# Designing a minibinder for a SWIM-type domain-containing protein

The target is a SWIM-type domain-containing protein from Chlamydomonadales.

Target sequence: MSGYDPDAAATAVSITRAGDACFAELEELVEGNPGTDIPDDILASLHLLFGKNLAKALEVVDAGGITAHVGERSGRTVYKVPGRGDVYTVFPSHYCSCQSFMYDIVGRGEAVYCKHQLAVRLASVLRRVARAPCSDQDLARRLLGEGGVG

Starting binder sequence: MLKTVDEAVEELLDKAEKAIEKNPKAEDEPKVAKFMEKEVIKEAKKYPDDASAAIDLIEIFWEIFRMMMQQAYAKN

Folding the sequences together gives this model.
């Protein structure tokens, strides 16, 4: 039990919940007014929650090419985010194949999400994700074979 | 005969616990994380026709493993 910090765990849950509320608010705004910019108050809240990774995530969104591969029968989704020379496989709440996830999220626990995870959440609510339906068999291949996983 | 997702997660978490025990220094943390990433991918490849099972495996494992790593290597 030495080394466990329950206050840090509670803080991470609080950040996740506050983030979800911000994303839900943004999604409602975009639904009513497609193409809207992110309001400054939502940006400020997101910056308070996610720090410097917010600006990095917005750069990833602006670069484009974020794709959701969606299994036609299962409805399951595998996200691919292009990077410099790589393509990352992203689970917005659970995992990213990038090095920042391994070192900063898993290893140090200092951040809740890496820039790619945030970028997928932002692009999804901003309707900036390309959706690519596929068979569930093709989805498994995209999860396991392409995108630098493994 | 494939293992259930729950059985596969349990085996991966057992491997994670042993890897942490063998690598107790804070500087070993990235090595343990990278080792387990490879093990998770190897296990997920056993579900080449079942994307839902592979996705469930990855989501469940990383949720638990992140807490294990924070507990094992946190300084506070």
């Amino acid at each position: 039990m030495s080394g466990y910090d329950p206050d840090a765990a509670a803080t991470a849950v609080s950040i996740t919940r506050a983030g979800d509320a911000c994303f839900a608010e943004l999604e409602e705004l975009v639904e009513g007014n497609p193409g809207t910019d992110i309001p400054d108050d939502i940006l400020a809240s997101l910056h308070l929650l996610f720090g410097k990774n917010l600006a990095k995530a917005l750069e990833v969104v602006d670069a484009g090419g974020i794709t959701a591969h969606v299994g036609e029968r299962s409805g399951r989704t595998v996200y691919k985010v292009p990077g410099r020379g790589d393509v990352y496989t992203v689970f917005p709440s659970h995992y990213c194949s990038c090095q920042s996830f391994m070192y900063d999220i898993v290893g140090r626990g200092e951040a809740v999400y890496c820039k790619h995870q945030l970028a997928v959440r932002l692009a999804s609510v901003l309707r900036r994700v390309a959706r690519a339906p596929c068979s569930d068999q093709d989805l498994a291949r995209r999860l396991l074979g392409e995108g630098g996983v493994g | 005969m494939l293992k259930t997702v729950d059985e596969a997660v349990e085996e991966l978490l057992d491997k994670a616990e042993k890897a942490i025990e063998k690598n107790p220094k804070a500087e070993d943390e990235p090595k343990v994380a990278k080792f387990m990433e490879k093990e998770v991918i190897k296990e997920a490849k056993k579900y080449p026709d079942d994307a839902s099972a592979a996705i469930d495996l990855i989501e469940i494992f990383w949720e638990i493993f992140r807490m294990m790593m924070q507990q094992a290597y946190a300084k506070n």

All structures and binding changes described here are computed predictions, not experimental observations.

## Candidate 1

The starting binder is the first reference. What happens if its loop residue Tyr47 changes to Ile?

Result: The replacement is predicted to be tolerated, and the reference stands. Tyr47 only grazes the target's Ala140 and Ile makes no lasting contact, so little seems to be at stake.

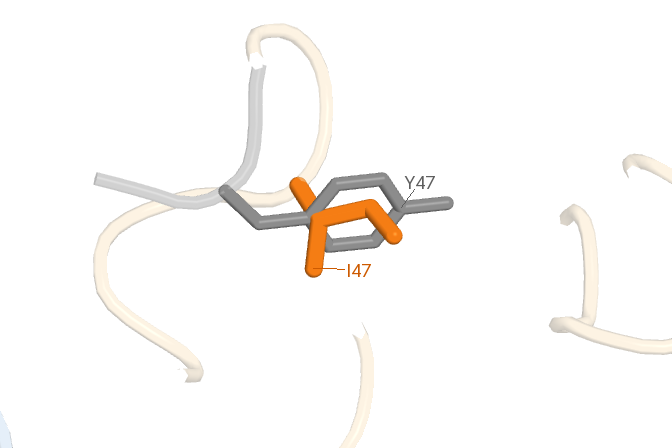
Tyr47 to Ile, with the old side chain gray and the new one orange; target residues, blue in these close-ups, are too distant to appear. These views use one predicted model apiece and draw its polar contacts as dashes; some don't hold up in repeat predictions, and the text doesn't count them.

## Candidate 2

How does the binder fare with Trp62 to Glu and Arg66 to Val, both in helix 3?

Result: The pair brings a predicted loss. Trp62 lies against the target's Tyr95, Phe101, Met102 and Val106, whereas Glu hydrogen-bonds to the target's His94. Val gives up Arg66's contacts with the target's Ile105 and Val112, and the binder shifts position. Stripping a large ring from a hydrophobic patch is plausibly costly, but either replacement could be responsible.

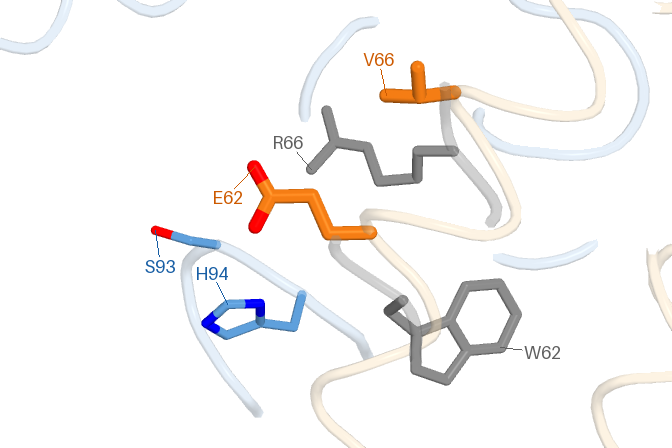
Trp62 to Glu and Arg66 to Val near target Ser93 and His94, with the old binder laid onto the new pose.

## Candidate 3

Does Asn76 to Leu, at the binder's C-terminus, matter?

Result: No change in binding is predicted. Neither side chain holds a steady contact with the target.

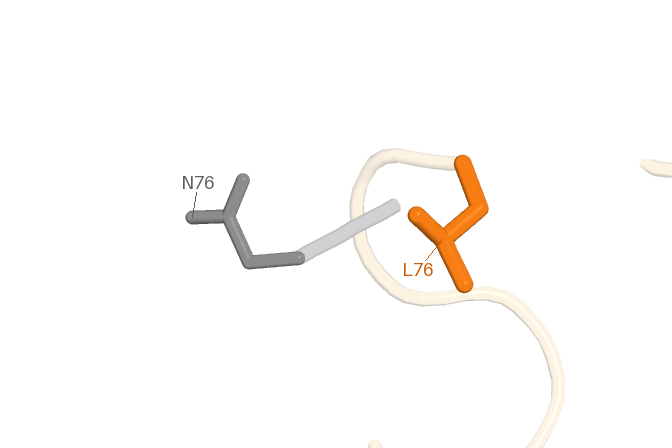
Asn76 to Leu, with the old binder laid onto the new pose and no target residue near enough to draw.

## Candidate 4

What does Arg66 to Glu do by itself?

Result: It is predicted to be damaging. Arg66 rests on the target's Ile105 and hydrogen-bonds to the backbone of target Val112, while Glu merely brushes Ile105. Arginine's reach and hydrogen-bond donors probably matter, since Glu and the earlier Val lack both.

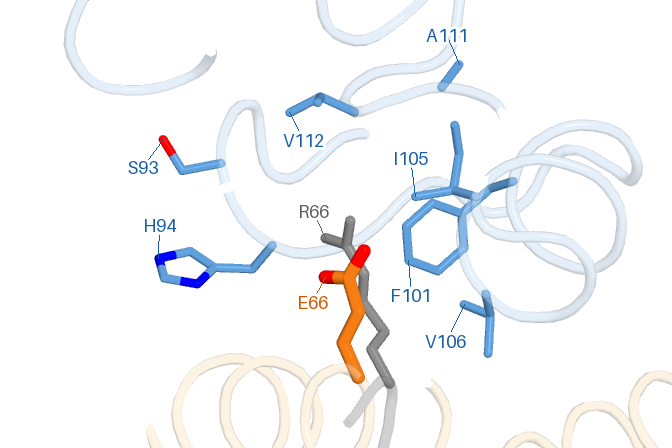
Arg66 to Glu, with target residues including Ile105 and Val112.

## Candidate 5

How does helix 2 respond to Glu37 to Tyr?

Result: A large loss is predicted. Like Glu, Tyr hydrogen-bonds to the target's Tyr95 and packs against Tyr95 and Met102, so its own contacts do not explain the outcome. The binder's Trp62 does lose touch with target Met102, which may reflect crowding by the new ring.

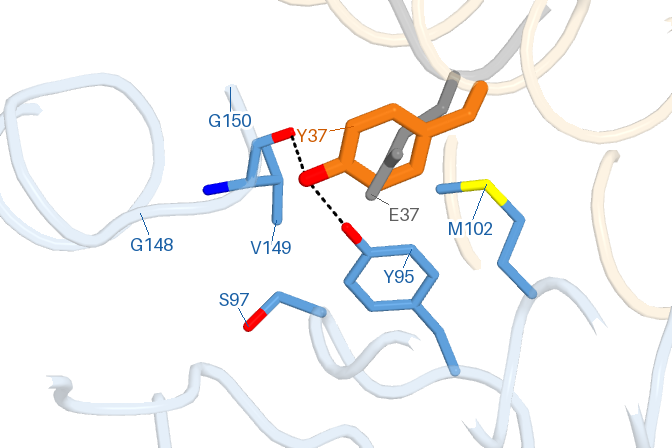
Glu37 to Tyr beside target Tyr95, Ser97 and Met102.

## Candidate 6

What comes of combining Lys34 to Leu in helix 2 with Glu63 to Asp in helix 3?

Result: The combination is predicted to be advantageous and becomes the reference. Lys34 packs against the target's Tyr103, and Leu reaches Met102 as well, a nonpolar surface that suits it. Glu63 only skims the target's Ser93 and His94, while the shorter Asp settles against His94 with a hydrogen bond. Either or both could supply the gain.

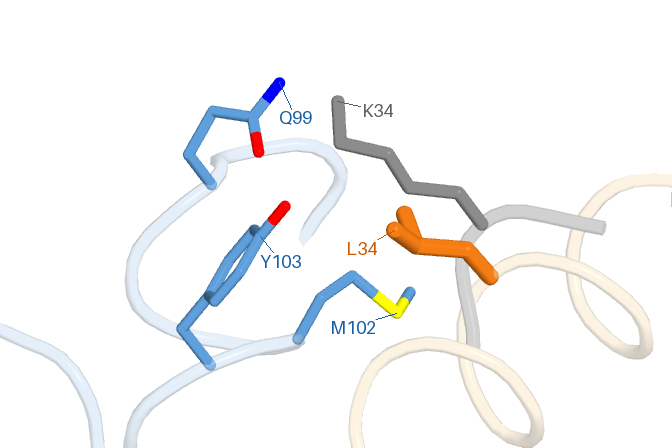
Lys34 to Leu beside target Gln99, Met102 and Tyr103.

## Candidate 7

What if Leu34 goes back to Lys while Ala44, also in helix 2, changes to Pro?

Result: This pair is predicted to be severely damaging. Lys loses Leu's packing on the target's Tyr103 and hardly meets Met102. Pro, like Ala, only grazes the target's Leu144, but proline tends to disrupt helices, so the loss cannot be assigned to position 34 alone.

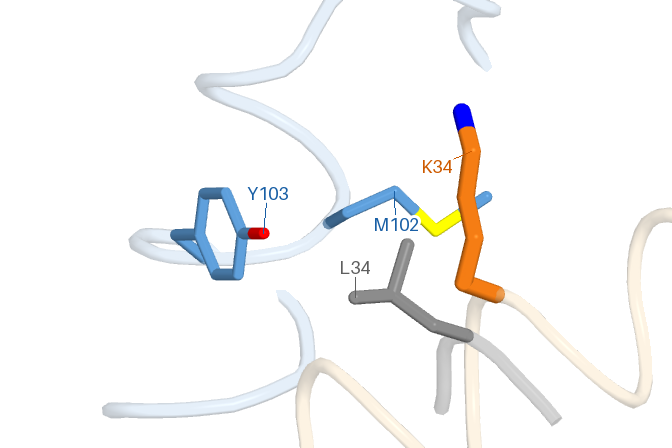
Leu34 to Lys beside target Met102 and Tyr103.

## Candidate 8

What is the effect of Glu37 to Val?

Result: The predicted loss is large. Val still touches the target's Tyr95 and Met102 but cannot hydrogen-bond to Tyr95, and the binder's Ile58 and Trp62 also lose their packing on that ring. Since Tyr at position 37 keeps the bond and still fares badly, the acidic group itself may be what counts.

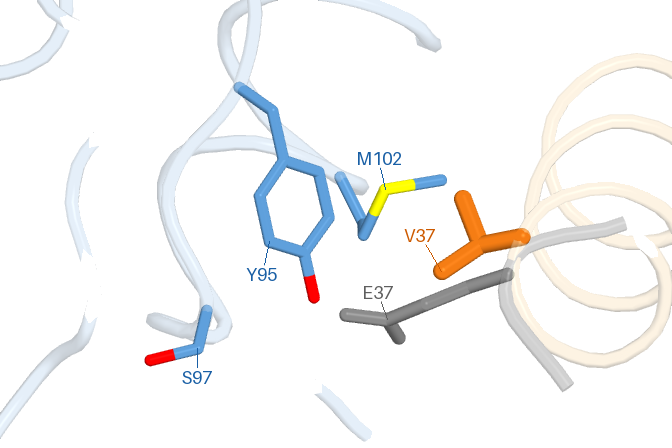
Glu37 to Val beside target Tyr95, Ser97 and Met102.

## Candidate 9

How does the binder fare with Ala51 to Val in helix 3?

Result: There is a predicted gain, and this candidate, which retains Leu34 and Asp63, becomes the reference. Val keeps Ala's contacts with the target's Leu139 and Ala140 and extends to Asp136, probably filling spare room against that helix. The backbone of binder Ser52 also gains a hydrogen bond to target Arg76.

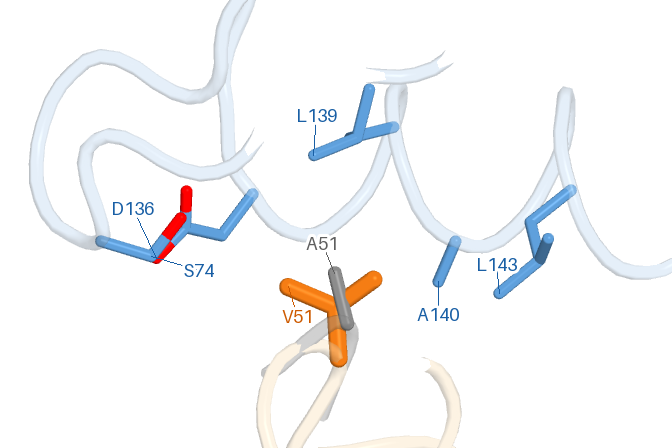
Ala51 to Val, with target residues including Asp136, Leu139 and Ala140.

## Candidate 10

What follows from Val51 to Phe together with Glu59 to Ile in helix 3?

Result: Predicted binding suffers a large loss. Phe stays on the target's Leu139 and Ala140 but loses Asp136. Ile preserves Glu59's packing on the target's Phe91 and His94 but cannot form its salt bridge with Arg76. An oversized ring, the missing charge or both may be responsible.

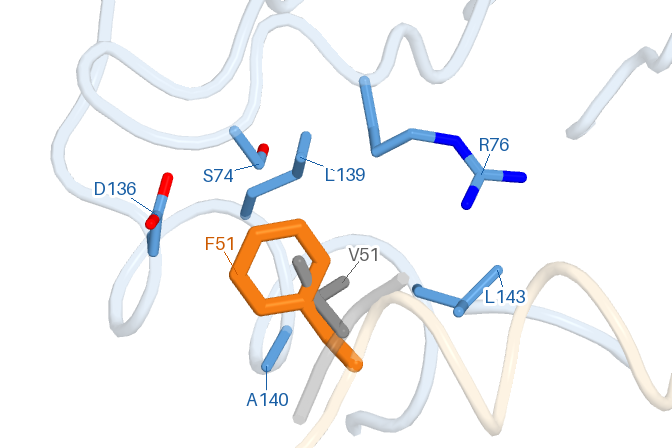
Val51 to Phe, with target residues including Arg76, Asp136, Leu139 and Ala140.

## Candidate 11

Near the binder's C-terminus, what do Gln71 to Glu and Lys75 to Arg do?

Result: Both together are predicted to be tolerated, leaving the reference in place. Glu lies against the target's Tyr4 as Gln does, while Arg lets go of Lys75's contact with target Gly3, which appears dispensable.

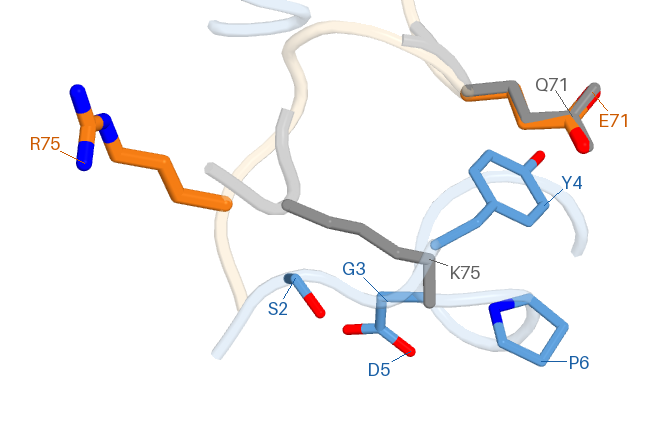
Gln71 to Glu and Lys75 to Arg near target Ser2 through Pro6.

## Candidate 12

How does Glu37 to Asp fare alongside Gln71 to Arg?

Result: The prediction is neutral, so neither is carried forward. Asp maintains the hydrogen bond to the target's Tyr95 and the packing on Tyr95 and Met102, and Arg stays on target Tyr4. This supports the inference that position 37 favors an acid, of either length.

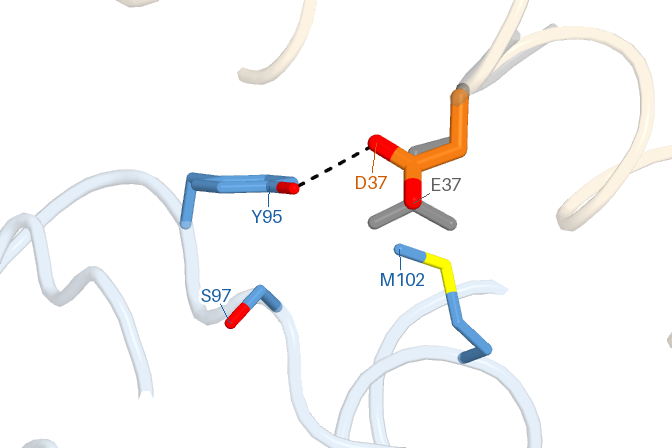
Glu37 to Asp beside target Tyr95, Ser97 and Met102.

## Candidate 13

What happens with Ala33 to Met in helix 2?

Result: The replacement is predicted to be damaging. Ala touches the target's Met102, and Met spreads onto Tyr103, Val106 and Gly107 too. However, the binder's Glu37 stops packing on target Tyr95. The longer side chain may disturb its neighbors' fit enough to outweigh the added contact.

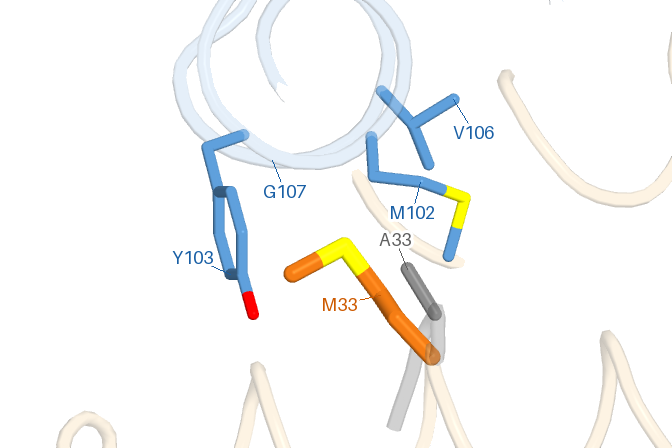
Ala33 to Met among target Met102, Tyr103, Val106 and Gly107.

## Candidate 14

What does Gln71 to Glu do alone?

Result: Predicted binding is essentially unchanged. Gln, Glu and the earlier Arg all rest on the target's Tyr4, suggesting that charge matters little here.

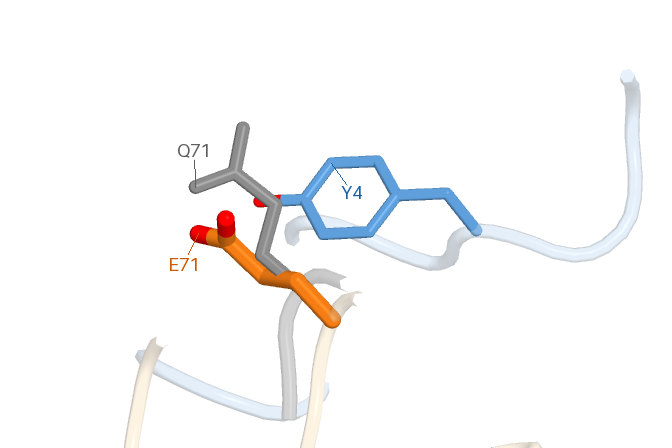
Gln71 to Glu beside target Tyr4.

## Candidate 15

Does Pro48 to Leu, in the loop before helix 3, make a difference?

Result: It is predicted to be tolerated, and the reference stays. Pro scarcely reaches the target's Ala140, whereas Leu packs against Ala140 and Leu144. The contacts do not explain why this brings no benefit.

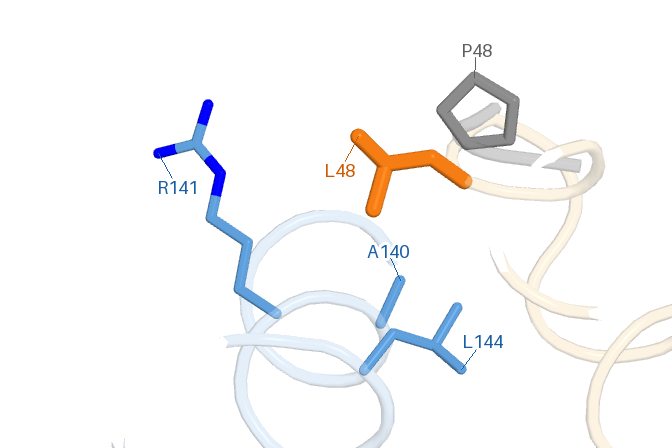
Pro48 to Leu near target Ala140, Arg141 and Leu144.

## Candidate 16

What is the outcome of Glu37 to Lys with Glu59 to Tyr?

Result: A loss is predicted. Lys remains on the target's Met102 but leaves Tyr95, hydrogen-bonding to the backbone of Ser97 and Gly150 instead. Tyr keeps Glu59's packing on the target's Phe91 and His94 without the salt bridge to Arg76. The outcome fits a preference for an acid at position 37, though the two effects cannot be separated.

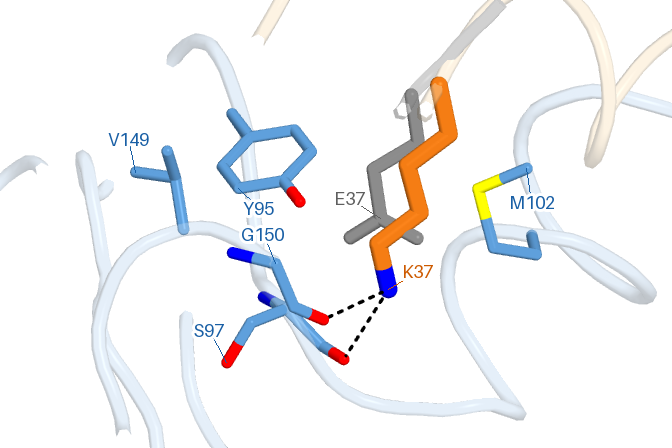
Glu37 to Lys, with target residues including Tyr95, Ser97, Met102 and Gly150.

## Candidate 17

How does helix 3 respond to Ile55 to Val and Trp62 to Phe?

Result: Together they are predicted to be damaging. Val keeps Ile55's contact with the target's Arg76 and adds Phe91. Phe covers the target's Tyr95, Phe101 and Met102 but, unlike Trp, misses Val106. The smaller ring is a plausible cause, although binder Ser52 also loses its backbone hydrogen bond to target Arg76.

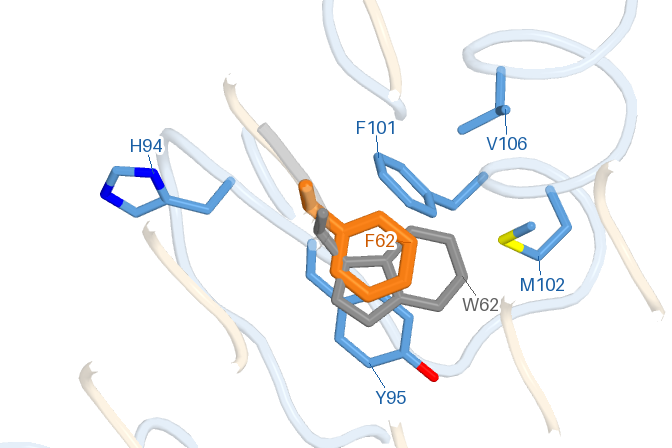
Trp62 to Phe among target His94, Tyr95, Phe101, Met102 and Val106.

## Candidate 18

What do Asp56 to Ile and Gln70 to Leu, both in helix 3, do together?

Result: The pair is predicted to be tolerated, and the reference is unchanged. Ile packs against the target's Arg76 in place of Asp56's salt bridge. Binder Glu59 loses its bridge too, while binder Ser52 bonds to that arginine through its side chain instead of its backbone. Gln70 only skirts the target's Ile105, Val106 and Gly109, whereas Leu meets target Ala9. The salt bridges seem replaceable, at least when other contacts compensate.

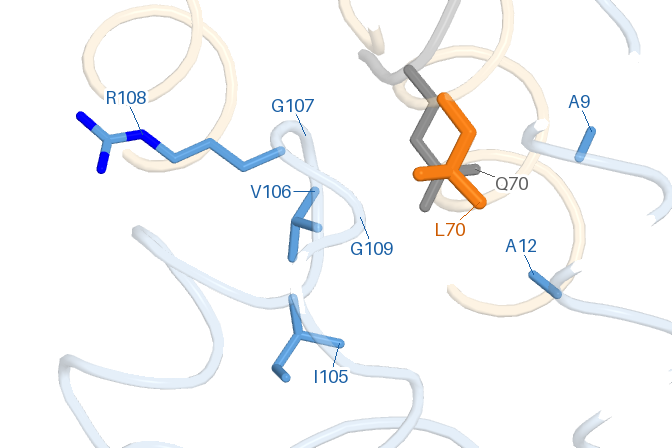
Gln70 to Leu, with target residues including Ala9, Ile105, Val106 and Gly109.

## The final design

The best design is candidate 9, carrying Lys34 to Leu, Ala51 to Val and Glu63 to Asp. It shows a large predicted gain over the start, with a confidently modelled interface.

Final binder sequence: MLKTVDEAVEELLDKAEKAIEKNPKAEDEPKVALFMEKEVIKEAKKYPDDVSAAIDLIEIFWDIFRMMMQQAYAKN

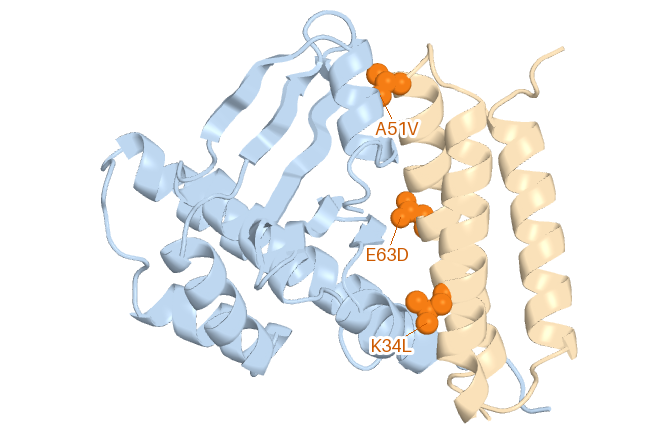
The final complex, with the target pale blue, the binder pale orange and the side chains that differ from the start as orange spheres.

## What this target wants

The predictions favor a binder whose helices 2 and 3 cover the target's surface around Tyr95, Phe101, Met102, Tyr103 and Val106. They favor Trp at binder position 62, supported by nonpolar Ile58, Phe65 and Met69, which are never varied here. Binder position 37 does best with Glu or Asp facing target Tyr95, and position 66 with Arg beside target Ile105.

Val at binder position 51, against the target's Asp136, Leu139 and Ala140, is the only predicted gain traced to a single replacement. Leu at 34 and hydrogen-bonding Asp at 63 are favored as a pair. Binder positions 47, 48, 56, 70, 71, 75 and 76 accept the replacements tried.

The predictions argue against Tyr or Val at binder position 37, Glu at 66 and the bulk of Met at 33. Less certainly, because these occur only in pairs, they disfavor Lys at 37, Pro at 44, Phe at 51, and replacing Glu59 or Trp62. Side chains that fit their space and preserve their neighbors' contacts appear to matter more than simply touching more of the target.